# Fitting a helical minibinder to Cas2, one side chain at a time

A tyrosine stands out from a beta strand of the CRISPR-associated endoribonuclease Cas2, offering a binder both an aromatic ring and a hydroxyl. Cas2 is our target, and we begin with a helical minibinder of 63 residues.

Target sequence: MYVIVVYDVNVDRVNRIKKFLRRYLTWIQNSVFEGEITPADLEEVKMGIREIIDEDEDMVVIYRLPSSKSLNREIMGVDKSGSEEII

Starting binder: DKEIRAARRLHNKLADELEAEGKVSKATADEMRSLVAGITSDPEAEMEAVLGFVDILRKLKNQ

Computed backbone of the complex, before any changes:
């Protein structure tokens, strides 16, 4: 399956997540990784992300692109700026 | 709805960072921010937006 990973991770953890993701995926730019991976490798990626991020501060979006025209989006972490409304 | 706004905010932040770092022109950053509007609950529209956004990033990598 093909995946795209986009993240917003605190500077204290950004080098850790980048080093981890390079084991599985290809770095494109800044906070974006992509590549073909297996379902088993995707589970390893999710487990490693969960271990590295702070769920209260960080956000990771995983897009899974099957051969069909549908996109699956998974978000890990929480956007704490939700208390501040966008006008 | 909150998921969509969070995803859009994440992508817009990336476009802003690339512009601030001088990796893209203002025109390219504006194109990227325009693509973010396609991140919606419609999976086909979101796929087109995300792929368009990533295609710009791939072109930067090849420079």
């Amino acid at each position: 399956m093909y995946v795209i990973v986009v993240y917003d991770v605190n500077v204290d953890r950004v080098n850790r997540i980048k080093k981890f993701l390079r084991r599985y995926l290809t770095w494109i730019q800044n906070s974006v990784f992509e590549g073909e991976i297996t379902p088993a490798d995707l589970e390893e990626v999710k487990m490693g992300i969960r271990e590295i991020i702070d769920e209260d501060e960080d956000m990771v979006v995983i897009y899974r692109l099957p051969s069909s025209k549908s996109l699956n989006r998974e978000i890990m972490g929480v956007d704490k700026s939700g208390s501040e409304e966008i006008i | 709805d909150k998921e969509i706004r969070a995803a859009r905010r994440l992508h817009n932040k990336l476009a802003d960072e690339l512009e601030a770092e001088g990796k893209v022109s203002k025109a390219t950053a504006d194109e990227m921010r325009s693509l973010v509007a396609g991140i919606t609950s419609d999976p086909e529209a979101e796929m087109e937006a995300v792929l368009g956004f990533v295609d710009i990033l791939r072109k930067l990598k090849n420079q």

That tyrosine is Cas2 Y63, and the binder's first and third helices lie against it and the surrounding strands. Every structure and outcome here comes from computational prediction of the complex, not from measurement. Each mutant is made from, and compared with, the best design so far, called the incumbent.

## 1. M47A

What happens when M47A shortens a side chain on the binder's third helix?

Result: The predicted effect is neutral, and the starting design remains the incumbent. Methionine rests against Cas2 L65 and L71, whereas alanine meets S70 and L71. Binder E46 also loses touch with L71, but the reshuffle seems to cost little.

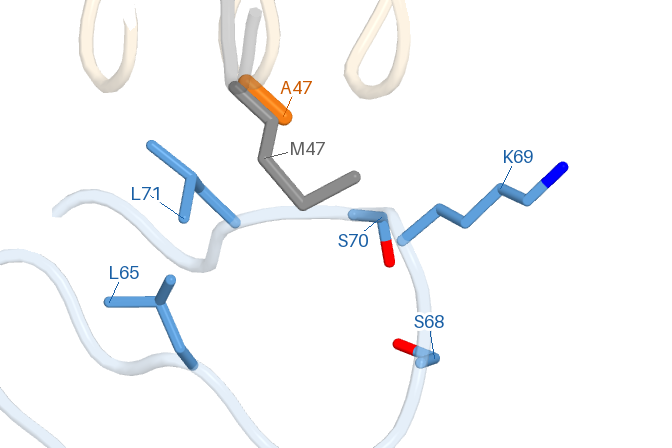
M47A, with the old side chain in gray, the new one in orange, and Cas2 residues including L65, S70 and L71 in blue. Throughout, dashed lines are the polar contacts of just the one model drawn; the description keeps to bonds found in a majority of the models.

## 2. L18Y

How does L18Y, which puts an aromatic ring on the first helix, fare?

Result: The mutant ranks better and becomes the incumbent. Leucine only grazes Cas2 Q29 and N30, while tyrosine lies against both and hydrogen-bonds to the N30 backbone. Binder E21 and K23 give up their hydrogen bonds to N30, and L14 its packing there. A rigid ring with a polar tip plausibly suits this polar edge well enough to outweigh those losses.

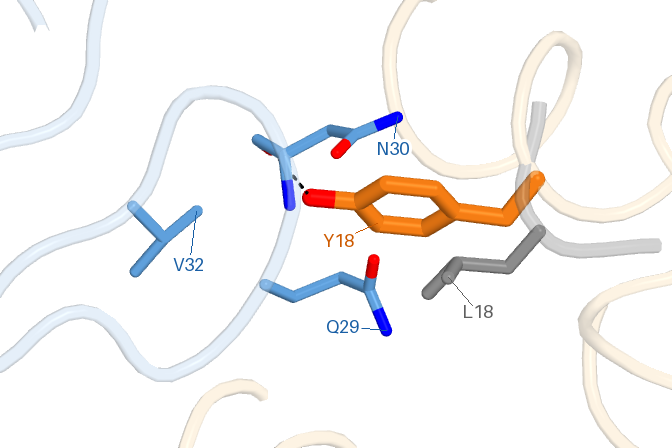
L18Y beside Cas2 Q29, N30 and V32.

## 3. H11F

What comes of exchanging one ring for another in the first helix, with H11F?

Result: The mutation is expected to enhance affinity, and it joins L18Y in the incumbent. Histidine contacts Cas2 Y63. Phenylalanine keeps that contact and reaches V6 too, probably because a larger, wholly nonpolar ring covers this hydrophobic patch more fully.

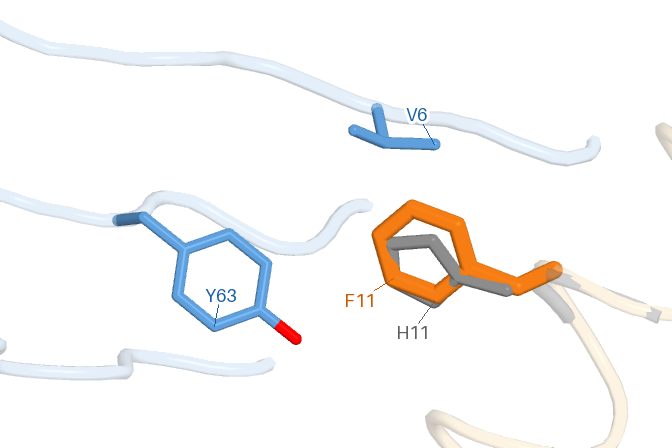
H11F with Cas2 V6 and Y63.

## 4. M47A

How does M47A behave now that the binder carries Y18 and F11?

Result: It again ranks about level, so methionine stays. Both side chains touch Cas2 L71, and alanine adds S70. Elsewhere, gains such as a hydrogen bond from binder R58 to Cas2 Y2 come with losses such as binder L10's contact with Cas2 M59.

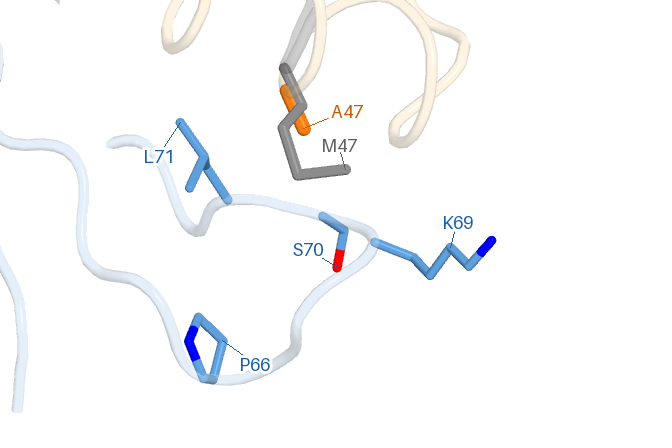
M47A near Cas2 P66, K69, S70 and L71.

## 5. F11Y

What does a hydroxyl do on the ring at binder position 11, as in F11Y?

Result: The mutation is computed to be unfavorable, and F11 is retained. Tyrosine still sits against Cas2 V6 and Y63 and even hydrogen-bonds to Y63, while binder K23 loses its contact with Cas2 Q29. Histidine and tyrosine both trail phenylalanine, suggesting that taking a polar group out of water here costs more than it returns.

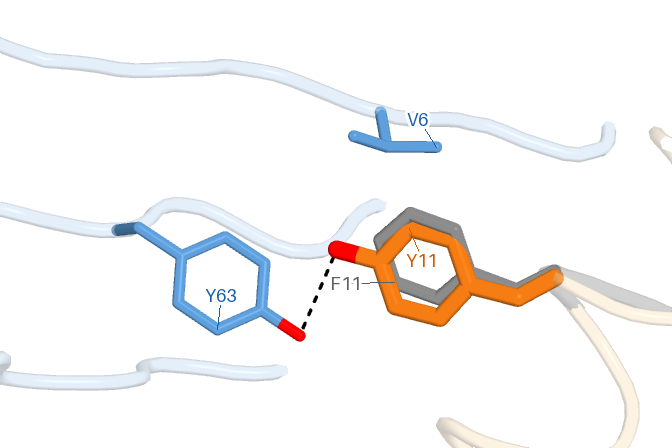
F11Y alongside Cas2 V6 and Y63.

## 6. E46W

What if E46W trades a third-helix acid for a large aromatic?

Result: This is predicted to impair binding severely, and the incumbent stands. Glutamate nestles among Cas2 Y63, L71 and R73, with a hydrogen bond to Y63 and a salt bridge to R73. Tryptophan touches the same residues but makes neither polar interaction, so the carboxylate is the likely source of this position's value.

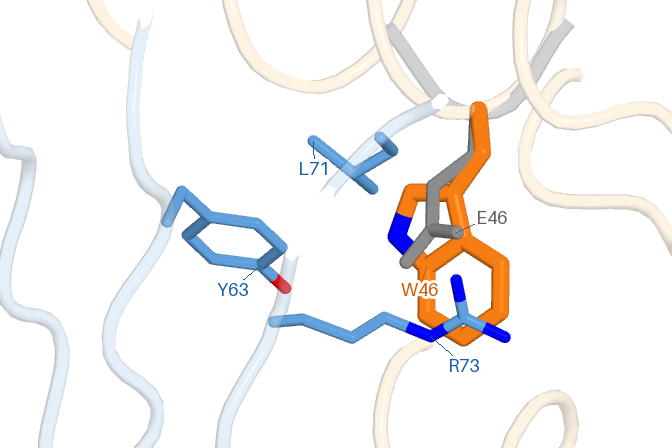
E46W among Cas2 Y63, L71 and R73.

## 7. R58Y

How does the design respond to R58Y, near the end of the third helix?

Result: Predicted binding is essentially unchanged, and R58 stays. Arginine forms a salt bridge with Cas2 E34, whereas tyrosine leans on I28. Either the new contact compensates or this bridge contributes little.

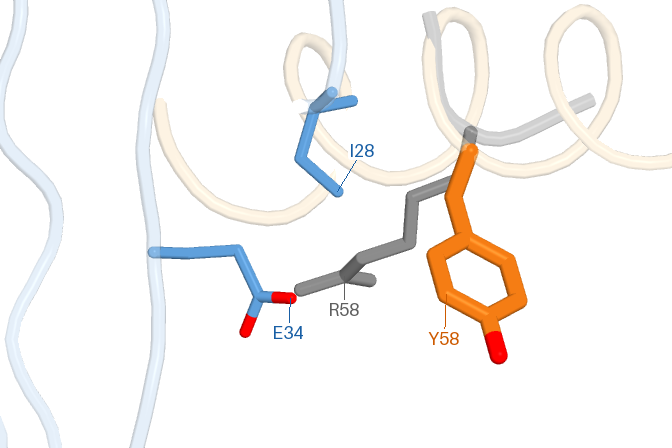
R58Y with Cas2 I28 and E34.

## 8. K23Q

What follows when K23Q removes a charge from a binder loop?

Result: The mutant ranks alongside the incumbent and is not adopted. Lysine lies against Cas2 Q29, which glutamine only brushes. Neither that packing nor the charge appears to matter much.

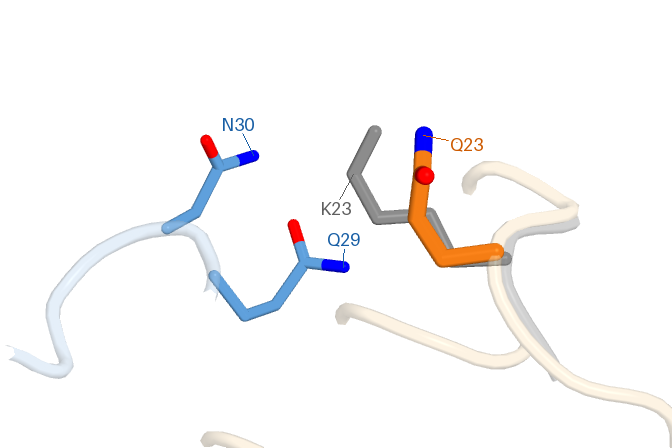
K23Q next to Cas2 Q29 and N30.

## 9. L10E

What is the effect of L10E, which places an acid midway along the first helix?

Result: The mutant ranks far worse and is dropped. Leucine is surrounded by Cas2 V6, Y7, D8, M59 and V61. With glutamate, the binder cannot be placed reliably on the target, so its contacts are unknown. Burying a negative charge among hydrophobic residues, beside the acidic D8, is a likely cause.

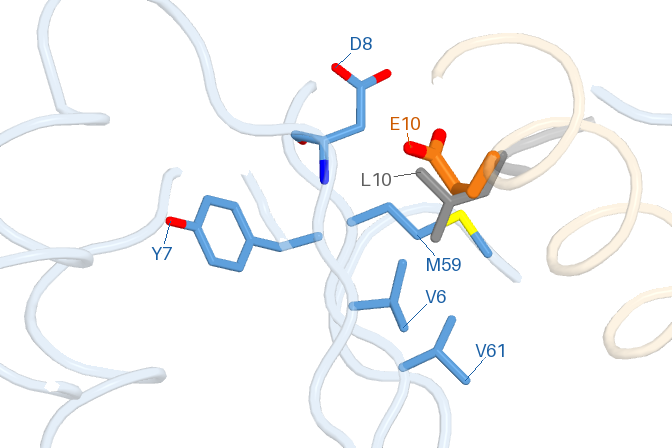
L10E, laid onto the incumbent's pose, with Cas2 V6, Y7, D8, M59 and V61.

## 10. L10G

And what if L10G removes that side chain altogether?

Result: The predicted effect is strongly negative, so L10 remains. Of leucine's whole cluster of contacts, glycine retains only a faint touch on Cas2 M59, and it may also loosen the helix. Together with L10E, this points to a need for nonpolar bulk here.

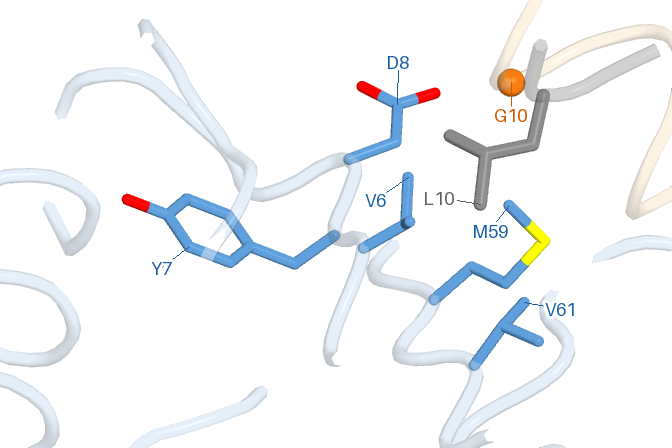
L10G amid Cas2 V6, Y7, D8, M59 and V61.

## 11. K2E

How does K2E, a charge reversal at the start of the first helix, play out?

Result: No real change in affinity is expected, and K2 is kept. Lysine scarcely reaches Cas2 D79, and glutamate brings a like charge near it. Any repulsion seems mild, perhaps because water screens it at the rim of the interface.

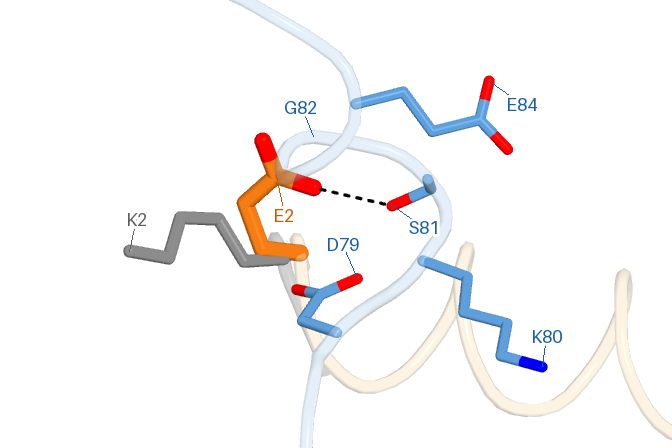
K2E near Cas2 D79, K80, S81, G82 and E84.

## 12. A7L

What happens when A7L enlarges a small residue on the first helix?

Result: The mutation is computed to be favorable, making the incumbent A7L+H11F+L18Y. Alanine only skims Cas2 M59, Y63 and R73. Leucine settles against M59, V61, R73 and I75, apparently filling a largely hydrophobic space that a methyl group leaves open.

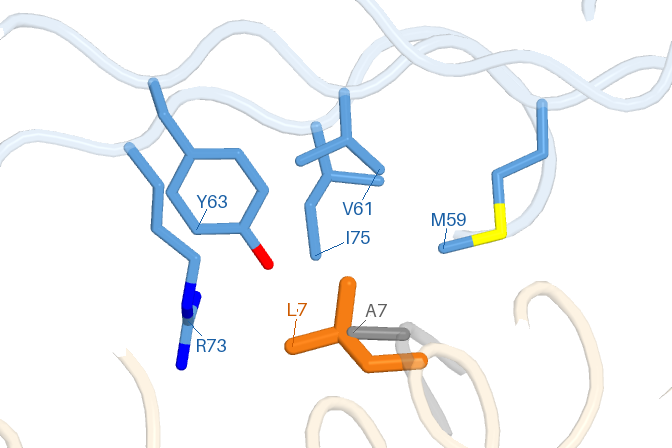
A7L with Cas2 M59, V61, Y63, R73 and I75.

## 13. L7I

How does L7I, which moves the branch in that side chain, compare?

Result: The two rank about equally, and leucine is carried forward. Isoleucine holds on to Cas2 R73 and I75 but lets go of M59 and V61. Nonpolar size may therefore count for more than exact shape at this position.

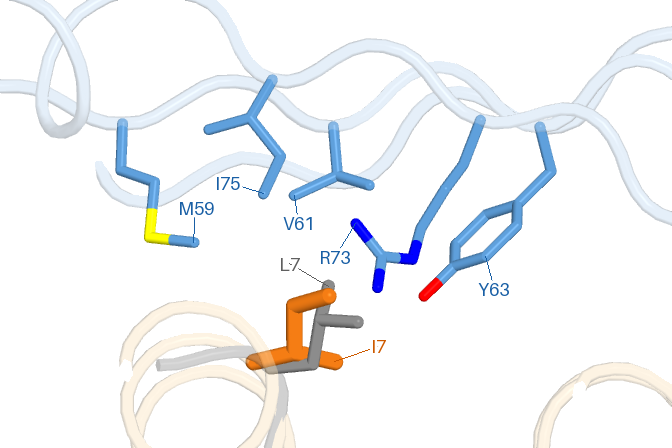
L7I beside Cas2 M59, V61, Y63, R73 and I75.

## 14. L14Y

What does L14Y do, one helical turn from binder Y18?

Result: It is expected to reduce affinity sharply and is discarded. Leucine sits loosely near Cas2 V6, Y7 and N30 through V32. Tyrosine presses against N30 and hydrogen-bonds to the backbone and side chain of S31, and binder Y18 gains hydrogen bonds as well.

Farther along the helix, however, binder E3 loses its salt bridge to Cas2 R73, and binder L7 trades Cas2 V61 and R73 for V6. The larger ring may shift the helix, buying local bonds at the expense of the overall fit.

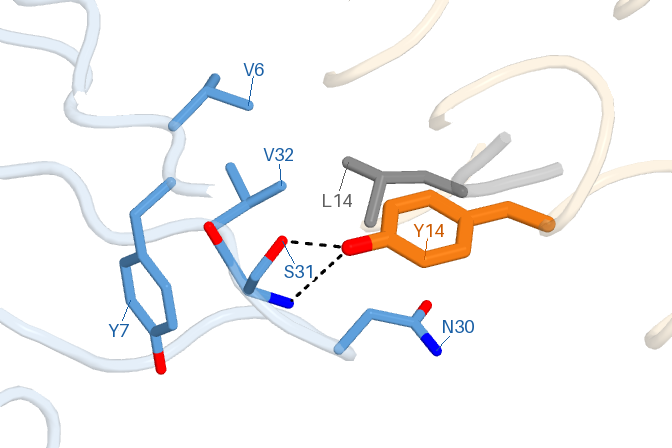
L14Y among Cas2 V6, Y7, N30, S31 and V32.

## 15. L57Y

How does the same substitution fare on the third helix, as L57Y?

Result: It is computed to be highly unfavorable, and L57 stays. Both side chains contact Cas2 Q29 and V32, although the mutant loses the packing of binder K23 against Q29 and of binder R58 against E34. Crowding is possible, but these modest changes do not explain so large a drop.

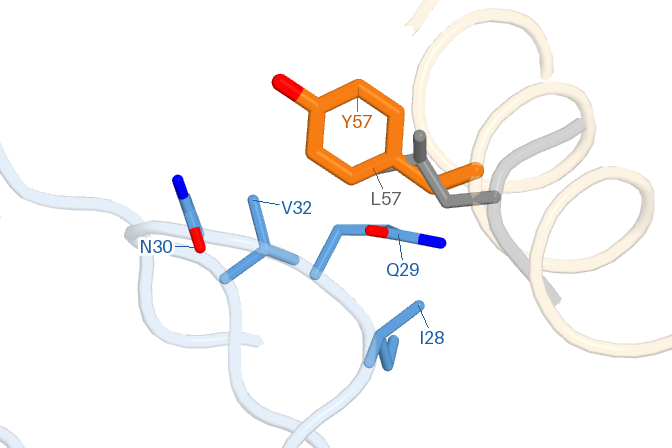
L57Y with Cas2 I28, Q29, N30 and V32.

## 16. L51V

What comes of trimming a third-helix leucine with L51V?

Result: The predicted effect is negligible, leaving the incumbent in place. Leucine makes only glancing contact with Cas2 I4 and L65, and valine does the same with L65 alone. There is probably little here to lose.

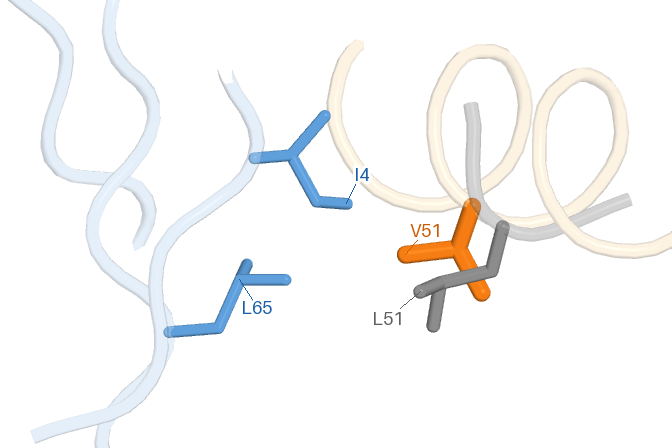
L51V near Cas2 I4 and L65.

## 17. K2M

What if K2M puts an uncharged side chain at the start of the first helix?

Result: The ranking hardly moves, and lysine remains. In this incumbent K2 has no consistent partner on the target, while methionine reaches Cas2 E85. As with K2E, a change facing the target's tail seems to carry little weight.

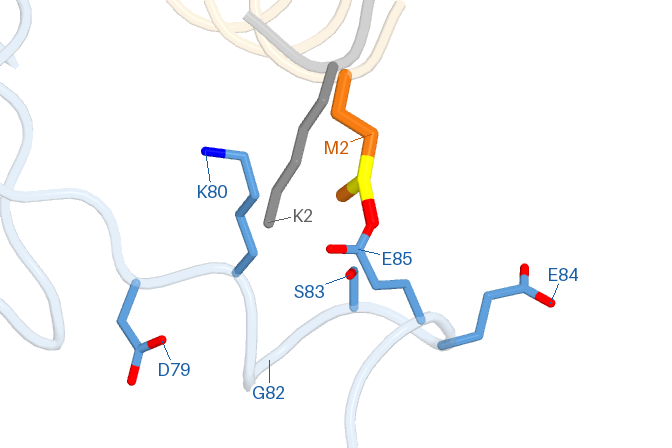
K2M with Cas2 residues including D79, E84 and E85.

## 18. M47R

How does the third helix take a positive charge, introduced by M47R?

Result: The mutation is computed to be neutral and is not kept. Methionine now lies against Cas2 Y63 and L65. Arginine turns to K69 and L71, while binder L51 picks up L65. Since alanine and arginine both match methionine, the position looks permissive.

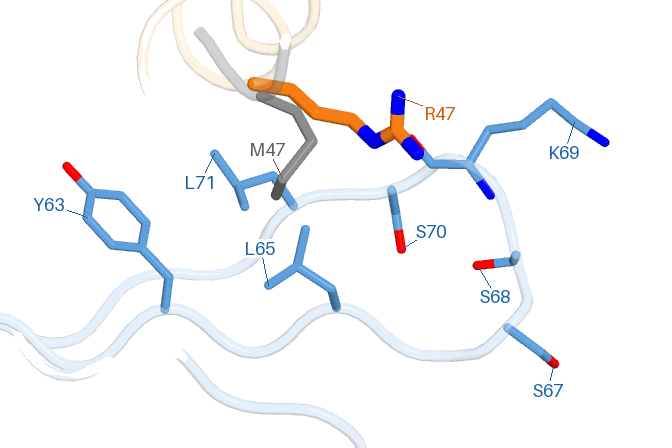
M47R with Cas2 residues including Y63, L65, K69 and L71.

## The final design

The best design overall is A7L+H11F+L18Y. It ranks far better than the start, and its interface is predicted with confidence. All three mutations lie on the first helix, and each improves the ranking at the step where it is added.

Final binder: DKEIRALRRLFNKLADEYEAEGKVSKATADEMRSLVAGITSDPEAEMEAVLGFVDILRKLKNQ

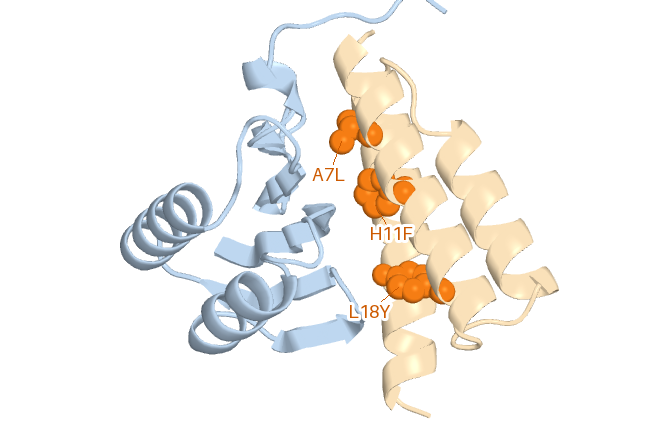
The whole final complex, with Cas2 in pale blue, the binder in pale orange, and the side chains changed by A7L+H11F+L18Y as orange spheres.

## What Cas2 wants from a binder

The predictions favor a nonpolar ridge on the first helix, covering Cas2 V6, M59, V61, Y63 and I75. That means leucine or isoleucine at binder position 7, leucine at 10 and phenylalanine at 11. Beside this ridge, they favor well-placed polar groups: a tyrosine at binder position 18 that reaches the backbone of Cas2 N30, and a glutamate at 46 that engages Cas2 Y63 and R73. Binder positions 2, 23, 47, 51 and 58 tolerate the substitutions tried.

For predicted binding, the things to avoid are an acid or glycine at binder position 10, a polar ring at 11, and tryptophan in place of the carboxylate at 46. Leucine is strongly preferred to tyrosine at 14 and 57. As F11Y and L14Y show, an extra hydrogen bond does not guarantee a better prediction, so each one should be weighed against what changes across the rest of the interface.